A phenylalanine, set between a methionine and a nearby isoleucine on one helix, marks the site considered here on a DUF1699 family protein from Methanomicrobia. Every structure and effect described below is computed by a predictive model, and none is measured.

Target sequence: MRIRVVSTKSEIERLNRDEMFVHLAFRASNADIFRLLQRCPQLKAIQVPASYYRTLSQAGKMFLQIHGVTLIEGDVWGHRKDLSEYLIIEEQDLRRISELLSSGMSPEDIAESLCDDMKVSPGLVRFIGETRRS

Starting minibinder, 64 residues: MSYTKAQKEKLLAMIKAHKVYAKEEGIPFNLETLMQSLYEGGFIELERDFTEEEIREVLEEFLQ

Predicted starting complex, target first:
């Protein structure tokens, strides 16, 4: 699973149309959110840092919800943007989430148990678990 | 009507969101600012998804 890390609003114009998961490493305006939704029609979720999550406008939240885009609070650690535009969640980690779901664990409990091991935010682990629940 | 029930429901949701946006930005809540929000945001294309008259009709219904 790949997550496009976007560090500036000018990068929005260069995103692939098939991006499904984005992390915004900057405070996006409502206009930036509109442009992101237009540029990436396949978008399923955005992750934003806690400080931006707390201050994101109500209108921005409503527009994301209308387009079926999940808003996730979380950060990225150790990402080298000079090496890759993407944060990669390895297949073994995705398989662990699927195995715990099959054992009857809720996405919430999976997030609490795995987030430290995966270097992935609890919100993102929960979203992955909910998406993979059949 | 030239739009589906599902399209109308989505337009009503966008009208609600625009009302919140207009309050937050301190701009008028009316047809002109709604049209600007919808097209600048890329949510509808003029004359393909809705005509301006169809949007006005749904907005007037919302305001009742």
């Amino acid at each position: 699973m790949r997550i496009r890390v976007v560090s500036t609003k000018s990068e929005i114009e260069r995103l692939n149309r098939d991006e499904m998961f984005v992390h915004l490493a900057f405070r996006a305006s409502n206009a930036d959110i509109f442009r992101l939704l237009q540029r990436c029609p396949q978008l399923k979720a955005i992750q934003v840092p806690a400080s931006y999550y707390r201050t994101l406008s109500q209108a921005g939240k409503m527009f994301l919800q209308i387009h079926g885009v999940t808003l996730i609070e979380g950060d990225v650690w150790g990402h080298r943007k000079d090496l890759s535009e993407y944060l990669i969640i390895e297949e073994q980690d995705l398989r662990r989430i699927s195995e715990l779901l099959s054992s009857g664990m809720s996405p919430e409990d999976i997030a609490e148990s795995l987030c430290d091991d995966m270097k992935v935010s609890p919100g993102l682990v929960r979203f992955i678990g909910e998406t993979r629940r059949s | 009507m030239s739009y589906t029930k599902a399209q109308k429901e989505k337009l009503l949701a966008m009208i609600k969101a625009h009302k919140v946006y207009a309050k937050e930005e301190g701009i008028p809540f009316n047809l002109e600012t709604l049209m600007q929000s919808l097209y600048e945001g890329g949510f509808i294309e003029l004359e393909r998804d809705f005509t301006e008259e169809e949007i006005r009709e749904v907005l007037e219904e919302f305001l009742q």

That phenylalanine is F63. Together with M62, I66, F34 and L37 it forms a hydrophobic patch on the target, bordered by polar N30, Q38, S57, Q58 and H67. The binder lays helix 1 across this patch and reaches it with F43 from a loop. Each candidate mutates the incumbent, the best design so far, and is compared with it.

## Candidate 1: M14F, R48N, L63K

Binder M14, in helix 1, rests on target I66, while binder R48 and L63 make no lasting contact. Predicted affinity rises sharply, and all three mutations are kept. F14 reaches target F63 as well as I66. Binder E24 gains hydrogen bonds to target N30 and S57, and binder E25 to N30, although F43 leaves target F34. Aromatic packing plausibly seats the helix better, but F14 is not tested alone.

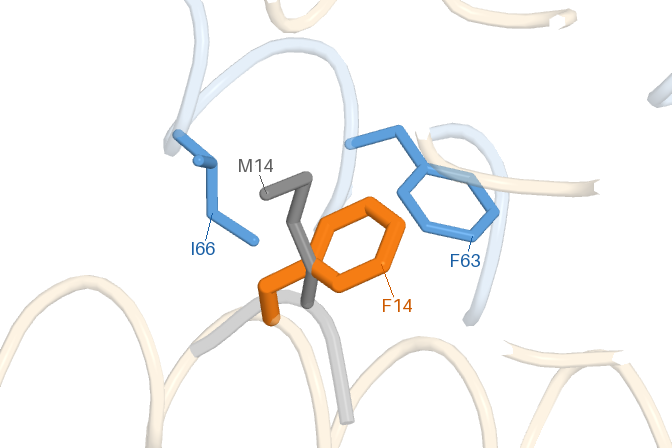
M14F beside target F63 and I66, with the old side chain gray, the new one orange and target residues blue. Only one of the repeated predictions is pictured each time, with dashes for its possible hydrogen bonds; some don't hold up in repeat predictions, and the text doesn't count them.

## Candidate 2: F14Y, K16N, E25R

In the incumbent, F14 lies against target F63 and I66, K16 grazes M62, and E25 hydrogen-bonds to N30. The combination is predicted to be very harmful. No reliable binding pose emerges, so the cause is uncertain: a hydroxyl among hydrophobic groups and the charge reversal beside target N30 are both plausible.

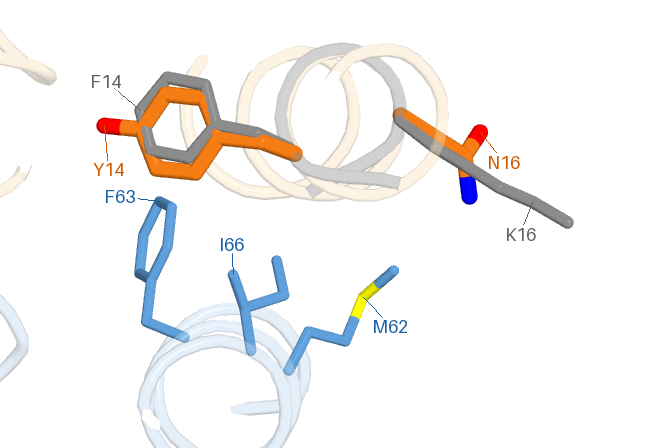
F14Y and K16N laid onto the incumbent's pose, near target M62, F63 and I66.

## Candidate 3: V20I, L38M, Y39R

Binder V20 sits against target Q58, A59 and M62. In helix 2, L38 has no steady partner and Y39 shares a backbone hydrogen bond with target Q38. These mutations are predicted to be helpful and pass into the incumbent. I20 and R39 retain the old partners; binder S37 now meets target F34, and Y21 leaves target A59. Isoleucine's extra carbon may fill the space better, though its share of the gain is unknown.

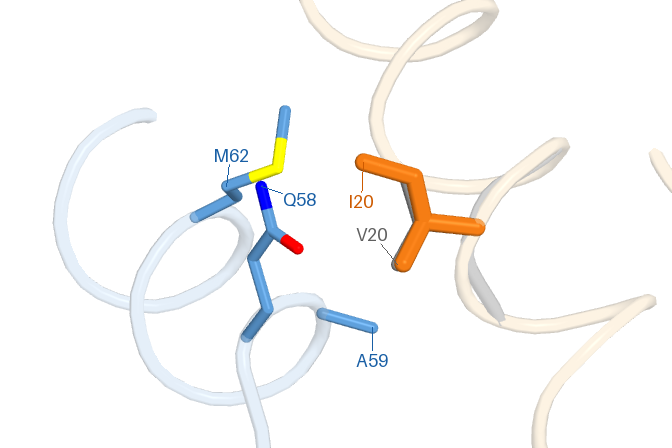
V20I with target Q58, A59 and M62.

## Candidate 4: F14Y, H18Y, I20W

Three helix 1 residues grow: F14, on target F63 and I66; H18, just within reach of F63; and I20, on Q58, A59 and M62. Predicted affinity falls steeply. The binder cannot be placed with confidence, perhaps because the added bulk holds the helix off the target.

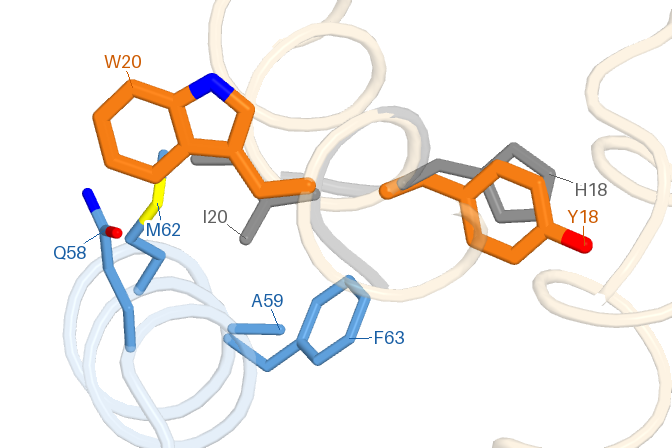
I20W and H18Y overlaid on the incumbent's pose, with target Q58, A59, M62 and F63.

## Candidate 5: E25Q

Binder E25, hydrogen-bonded to target N30, trades its carboxylate for an amide. This alone is predicted to be severely harmful, leaving no trustworthy pose. Glutamine has nearly the same shape and can still hydrogen-bond, which suggests that the charge, or the carboxylate's strength as an acceptor, matters here.

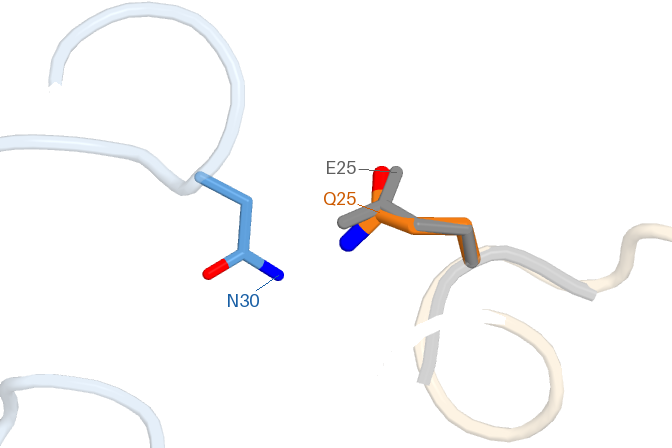
E25Q laid onto the incumbent's pose beside target N30.

## Candidate 6: E24R, S37P, F43D

Binder E24 hydrogen-bonds to target N30, S57 and the Q58 backbone; S37 touches target F34; and F43 covers target F63, I66 and H67. A large fall in predicted affinity follows, and the complex is poorly defined. Any of the mutations could be responsible, since arginine replaces an acceptor with donors, proline disrupts helices, and aspartate brings charge to a hydrophobic surface.

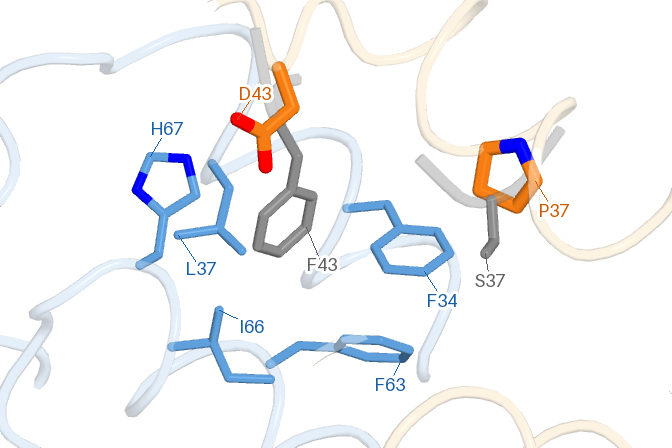
F43D and S37P on the incumbent's pose, with target F34, L37, F63, I66 and H67.

## Candidate 7: G41Y

G41, in binder helix 2, lightly brushes target F34, L37, Q38 and H67. Tyrosine here is predicted to be very harmful. Its contacts cannot be assigned reliably, but glycine probably permits a close approach that a ring obstructs.

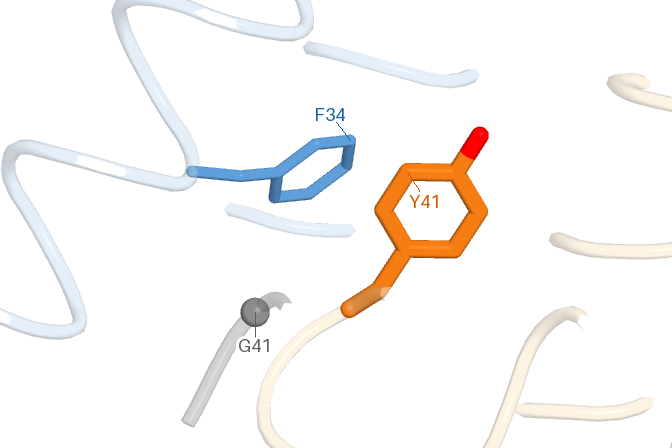
G41Y near target F34.

## Candidate 8: K5E, Q36E, E45G

These residues, in binder helices 1, 2 and 3 respectively, have no steady target partners. Predicted affinity drops sharply, and the pose becomes uncertain. The contacts do not explain this; altered surface charge or a helix loosened by glycine might.

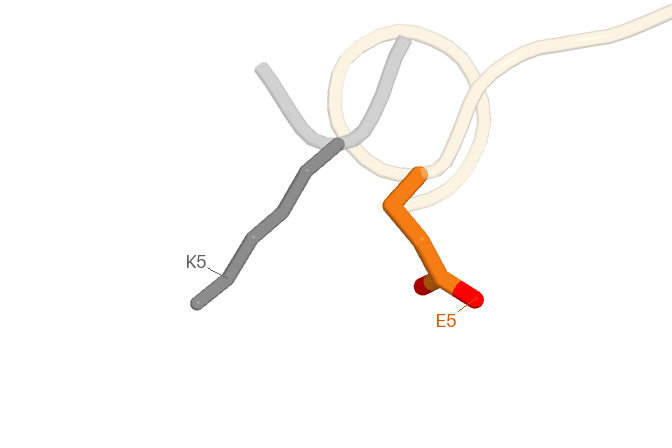
K5E, with no target residue close enough to draw.

## Candidate 9: F14V, A17G, Y21Q

Along helix 1, F14 meets target F63 and I66, A17 meets M62 and F63, and Y21 meets N30, F34 and F63. Shrinking all three is predicted to do great harm, and no dependable complex results. Each mutation removes nonpolar surface around target F63, a likely collective cause.

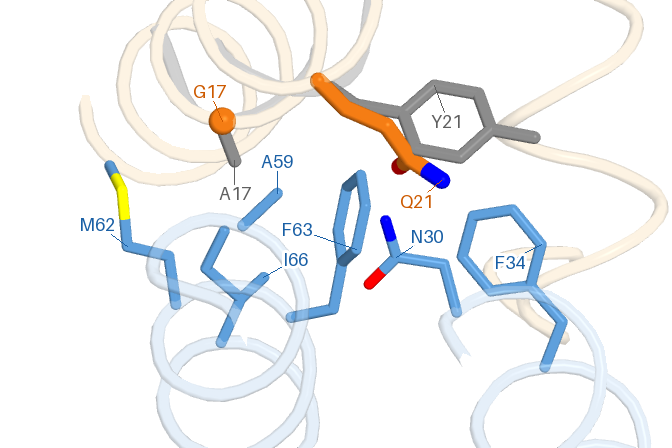
Y21Q and A17G overlaid on the incumbent's pose, near target N30, F34, M62 and F63.

## Candidate 10: F14Y, E25H, F43L

Binder F14 and F43 both contact target F63 and I66, with F43 also reaching H67, while E25 bonds to target N30. Predicted affinity falls far below the incumbent's, without a settled pose. Losing the carboxylate may suffice, as E25Q suggests, so little can be inferred about the other two mutations.

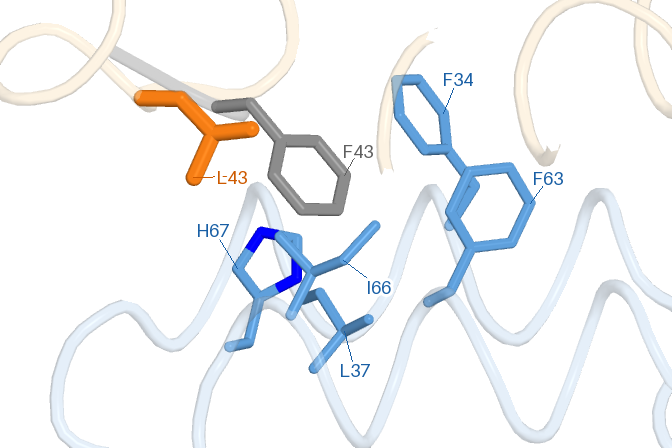
F43L with target F34, L37, F63, I66 and H67.

## Candidate 11: E25K, G41A, F43Y

The mutations affect binder E25, the partner of target N30; G41, close to target F34, L37, Q38 and H67; and F43, on target F63, I66 and H67. Together they are predicted to be highly harmful. The binder's placement is again unresolved. Charge reversal at position 25 is a likely contributor, and the added methyl and hydroxyl could crowd the interface.

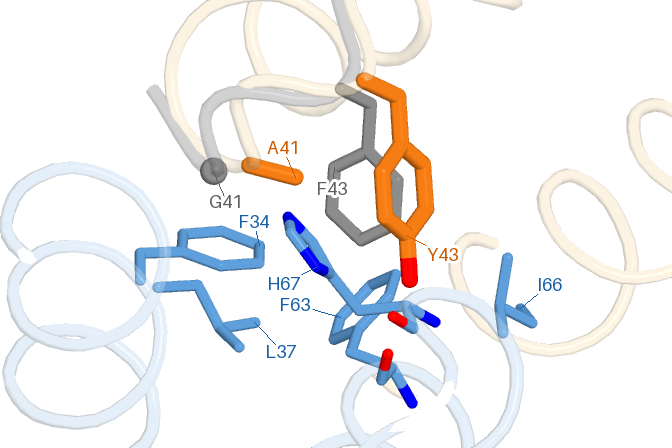
F43Y and G41A on the incumbent's pose, with target F34, L37, F63, I66 and H67.

## Candidate 12: N30T

The binder's own N30 lies in a loop without persistent target contact. Predicted affinity rises, making this candidate the incumbent. T30 has no steady partner either, so contacts offer no explanation. Threonine may favor a loop conformation that positions the flanking helices well.

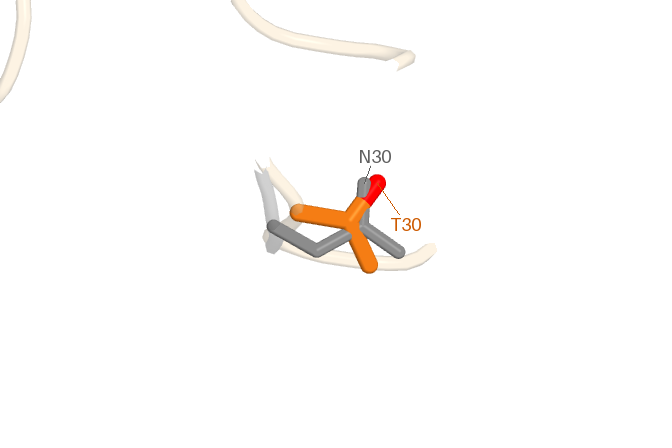
Binder N30T, with no target residue near enough to show.

## Candidate 13: E47L

E47, in binder helix 3, has no regular contact with the target. Leucine is predicted to be harmless but brings no clear gain, and it is not kept. L47 likewise finds no partner, consistent with a position outside the interface.

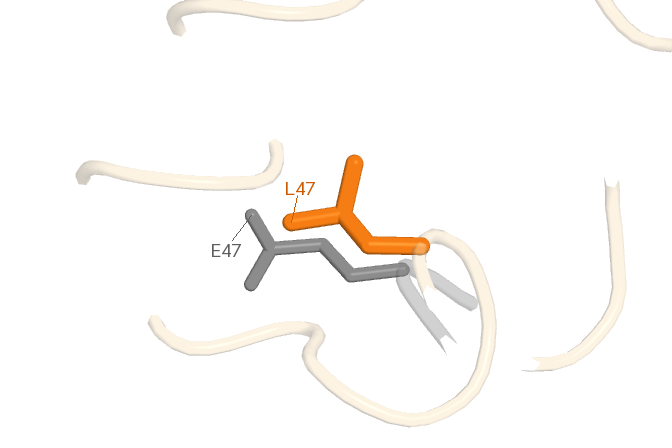
E47L, with no target residue within drawing range.

## Candidate 14: S37L

Binder S37, in helix 2, leans on target F34. With leucine, predicted affinity falls markedly. The new side chain reaches target F34 and F63, binder Y21 regains target A59, and E40 adds a backbone hydrogen bond with target Q38. However, E25 loses its bond to target N30, and F43 leaves target L37. The larger residue appears to shift the binder, gaining contacts at the expense of more valuable ones.

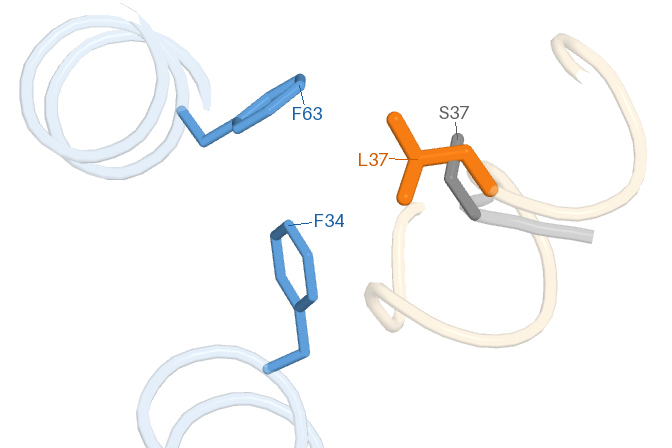
Binder S37L against target F34 and F63.

## Candidate 15: E40L

Binder E40, a turn further along helix 2, also lies against target F34. Predicted affinity is essentially unchanged, and the incumbent stands. L40 keeps that contact, which suggests that the ring needs only some aliphatic surface here, available from either residue.

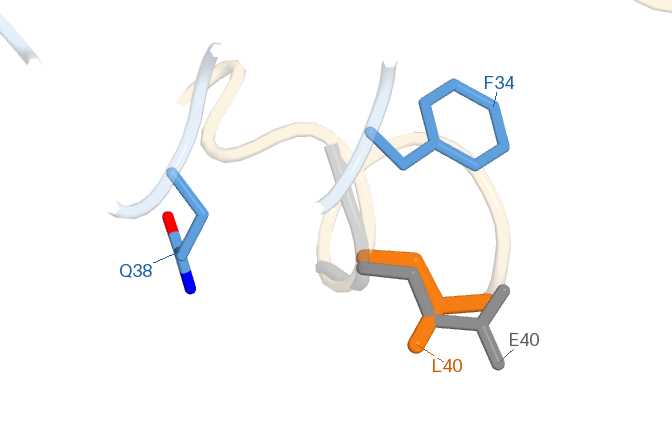
E40L with target F34 and Q38.

## Candidate 16: F14M, K19E, I20V

In this incumbent, F14 touches target F63, K19 has no steady partner, and I20 covers target Q58, A59 and M62. The set is predicted to be strongly harmful. M14 and V20 keep those partners, and E19 gains none. Binder S37 and F43 lose target F34 and L37 respectively, while Y21 gains target A59 and G41 a backbone hydrogen bond with target H67. Restoring the starting residues at 14 and 20 may loosen the fit, although the charge reversal at 19 cannot be excluded.

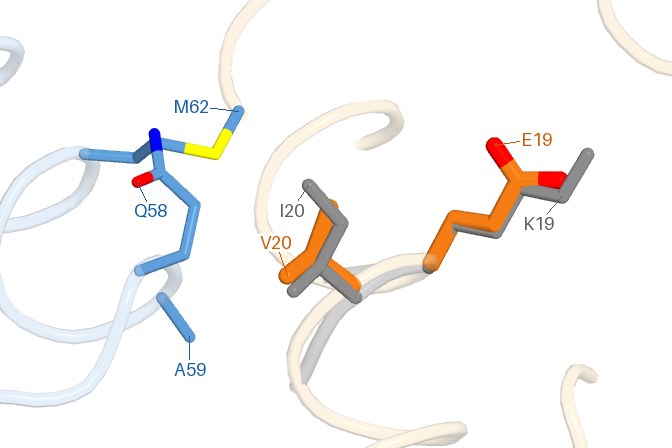
I20V and K19E near target Q58, A59 and M62.

## Candidate 17: S37L, E40L, G41V

Binder S37 and E40 both touch target F34, and G41 skims target F34, L37, Q38 and H67. Predicted affinity falls heavily. All three new side chains meet F34, with binder L37 also reaching target F63. L40 forms a backbone hydrogen bond with target Q38, and Y21 gains target A59. Yet K10 loses target I66, and F43 loses target L37 and F63. A bulkier helix 2 seems to displace F43; S37L is harmful alone in the predictions, so valine's part is unclear.

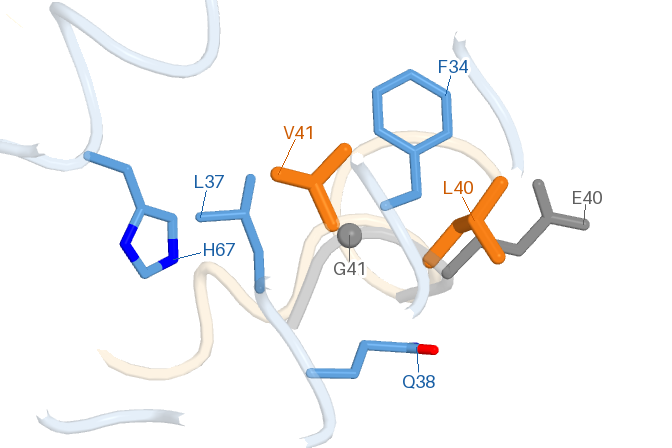
G41V and E40L with target F34, L37, Q38 and H67.

## What the target asks of a binder

The best design overall is candidate 12, which carries M14F, V20I, N30T, L38M, Y39R, R48N and L63K. Its modelled interface is confident, and its predicted affinity is far above that of the start.

Final sequence: MSYTKAQKEKLLAFIKAHKIYAKEEGIPFTLETLMQSMREGGFIELENDFTEEEIREVLEEFKQ

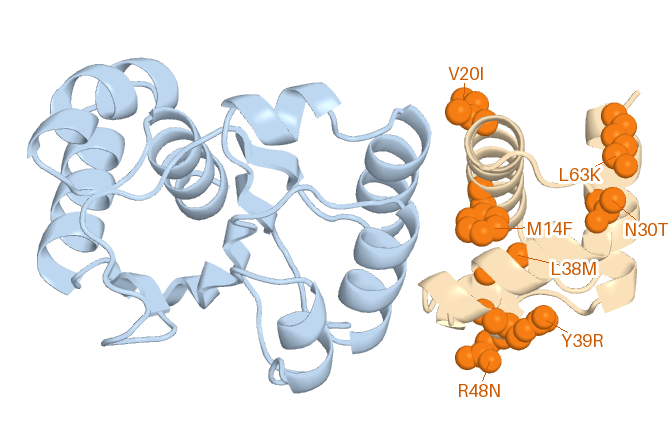
The final complex, with the target pale blue, the binder pale orange and side chains that differ from the start as orange spheres.

The predictions favor a binder that surrounds target F63 with nonpolar surface: aromatic rings at 14, 21 and 43 and a compact alanine at 17. Binder F43 extends this packing to target L37, I66 and H67. Along helix 1, K10 and A13 meet target I66, K16 meets M62, and a medium-sized branched residue, I20, covers Q58, A59 and M62. These preferences rest on modelled contacts and grouped mutations.

At the polar edge, they favor glutamates at binder positions 24 and 25. E24 bonds to target N30, S57 and the backbone of Q58 and A59, while E25 bonds to target N30 and is not replaceable even by glutamine.

On helix 2, they favor small residues, serine at 37 and glycine at 41, near target F34. Binder position 40 accepts glutamate or leucine, and 39 keeps its backbone bond with target Q38 as tyrosine or arginine. Threonine is preferred to asparagine at binder position 30. The changes most clearly disfavored are removing the E25 carboxylate and adding bulk at 37 or 41, even where that bulk creates new hydrophobic contact.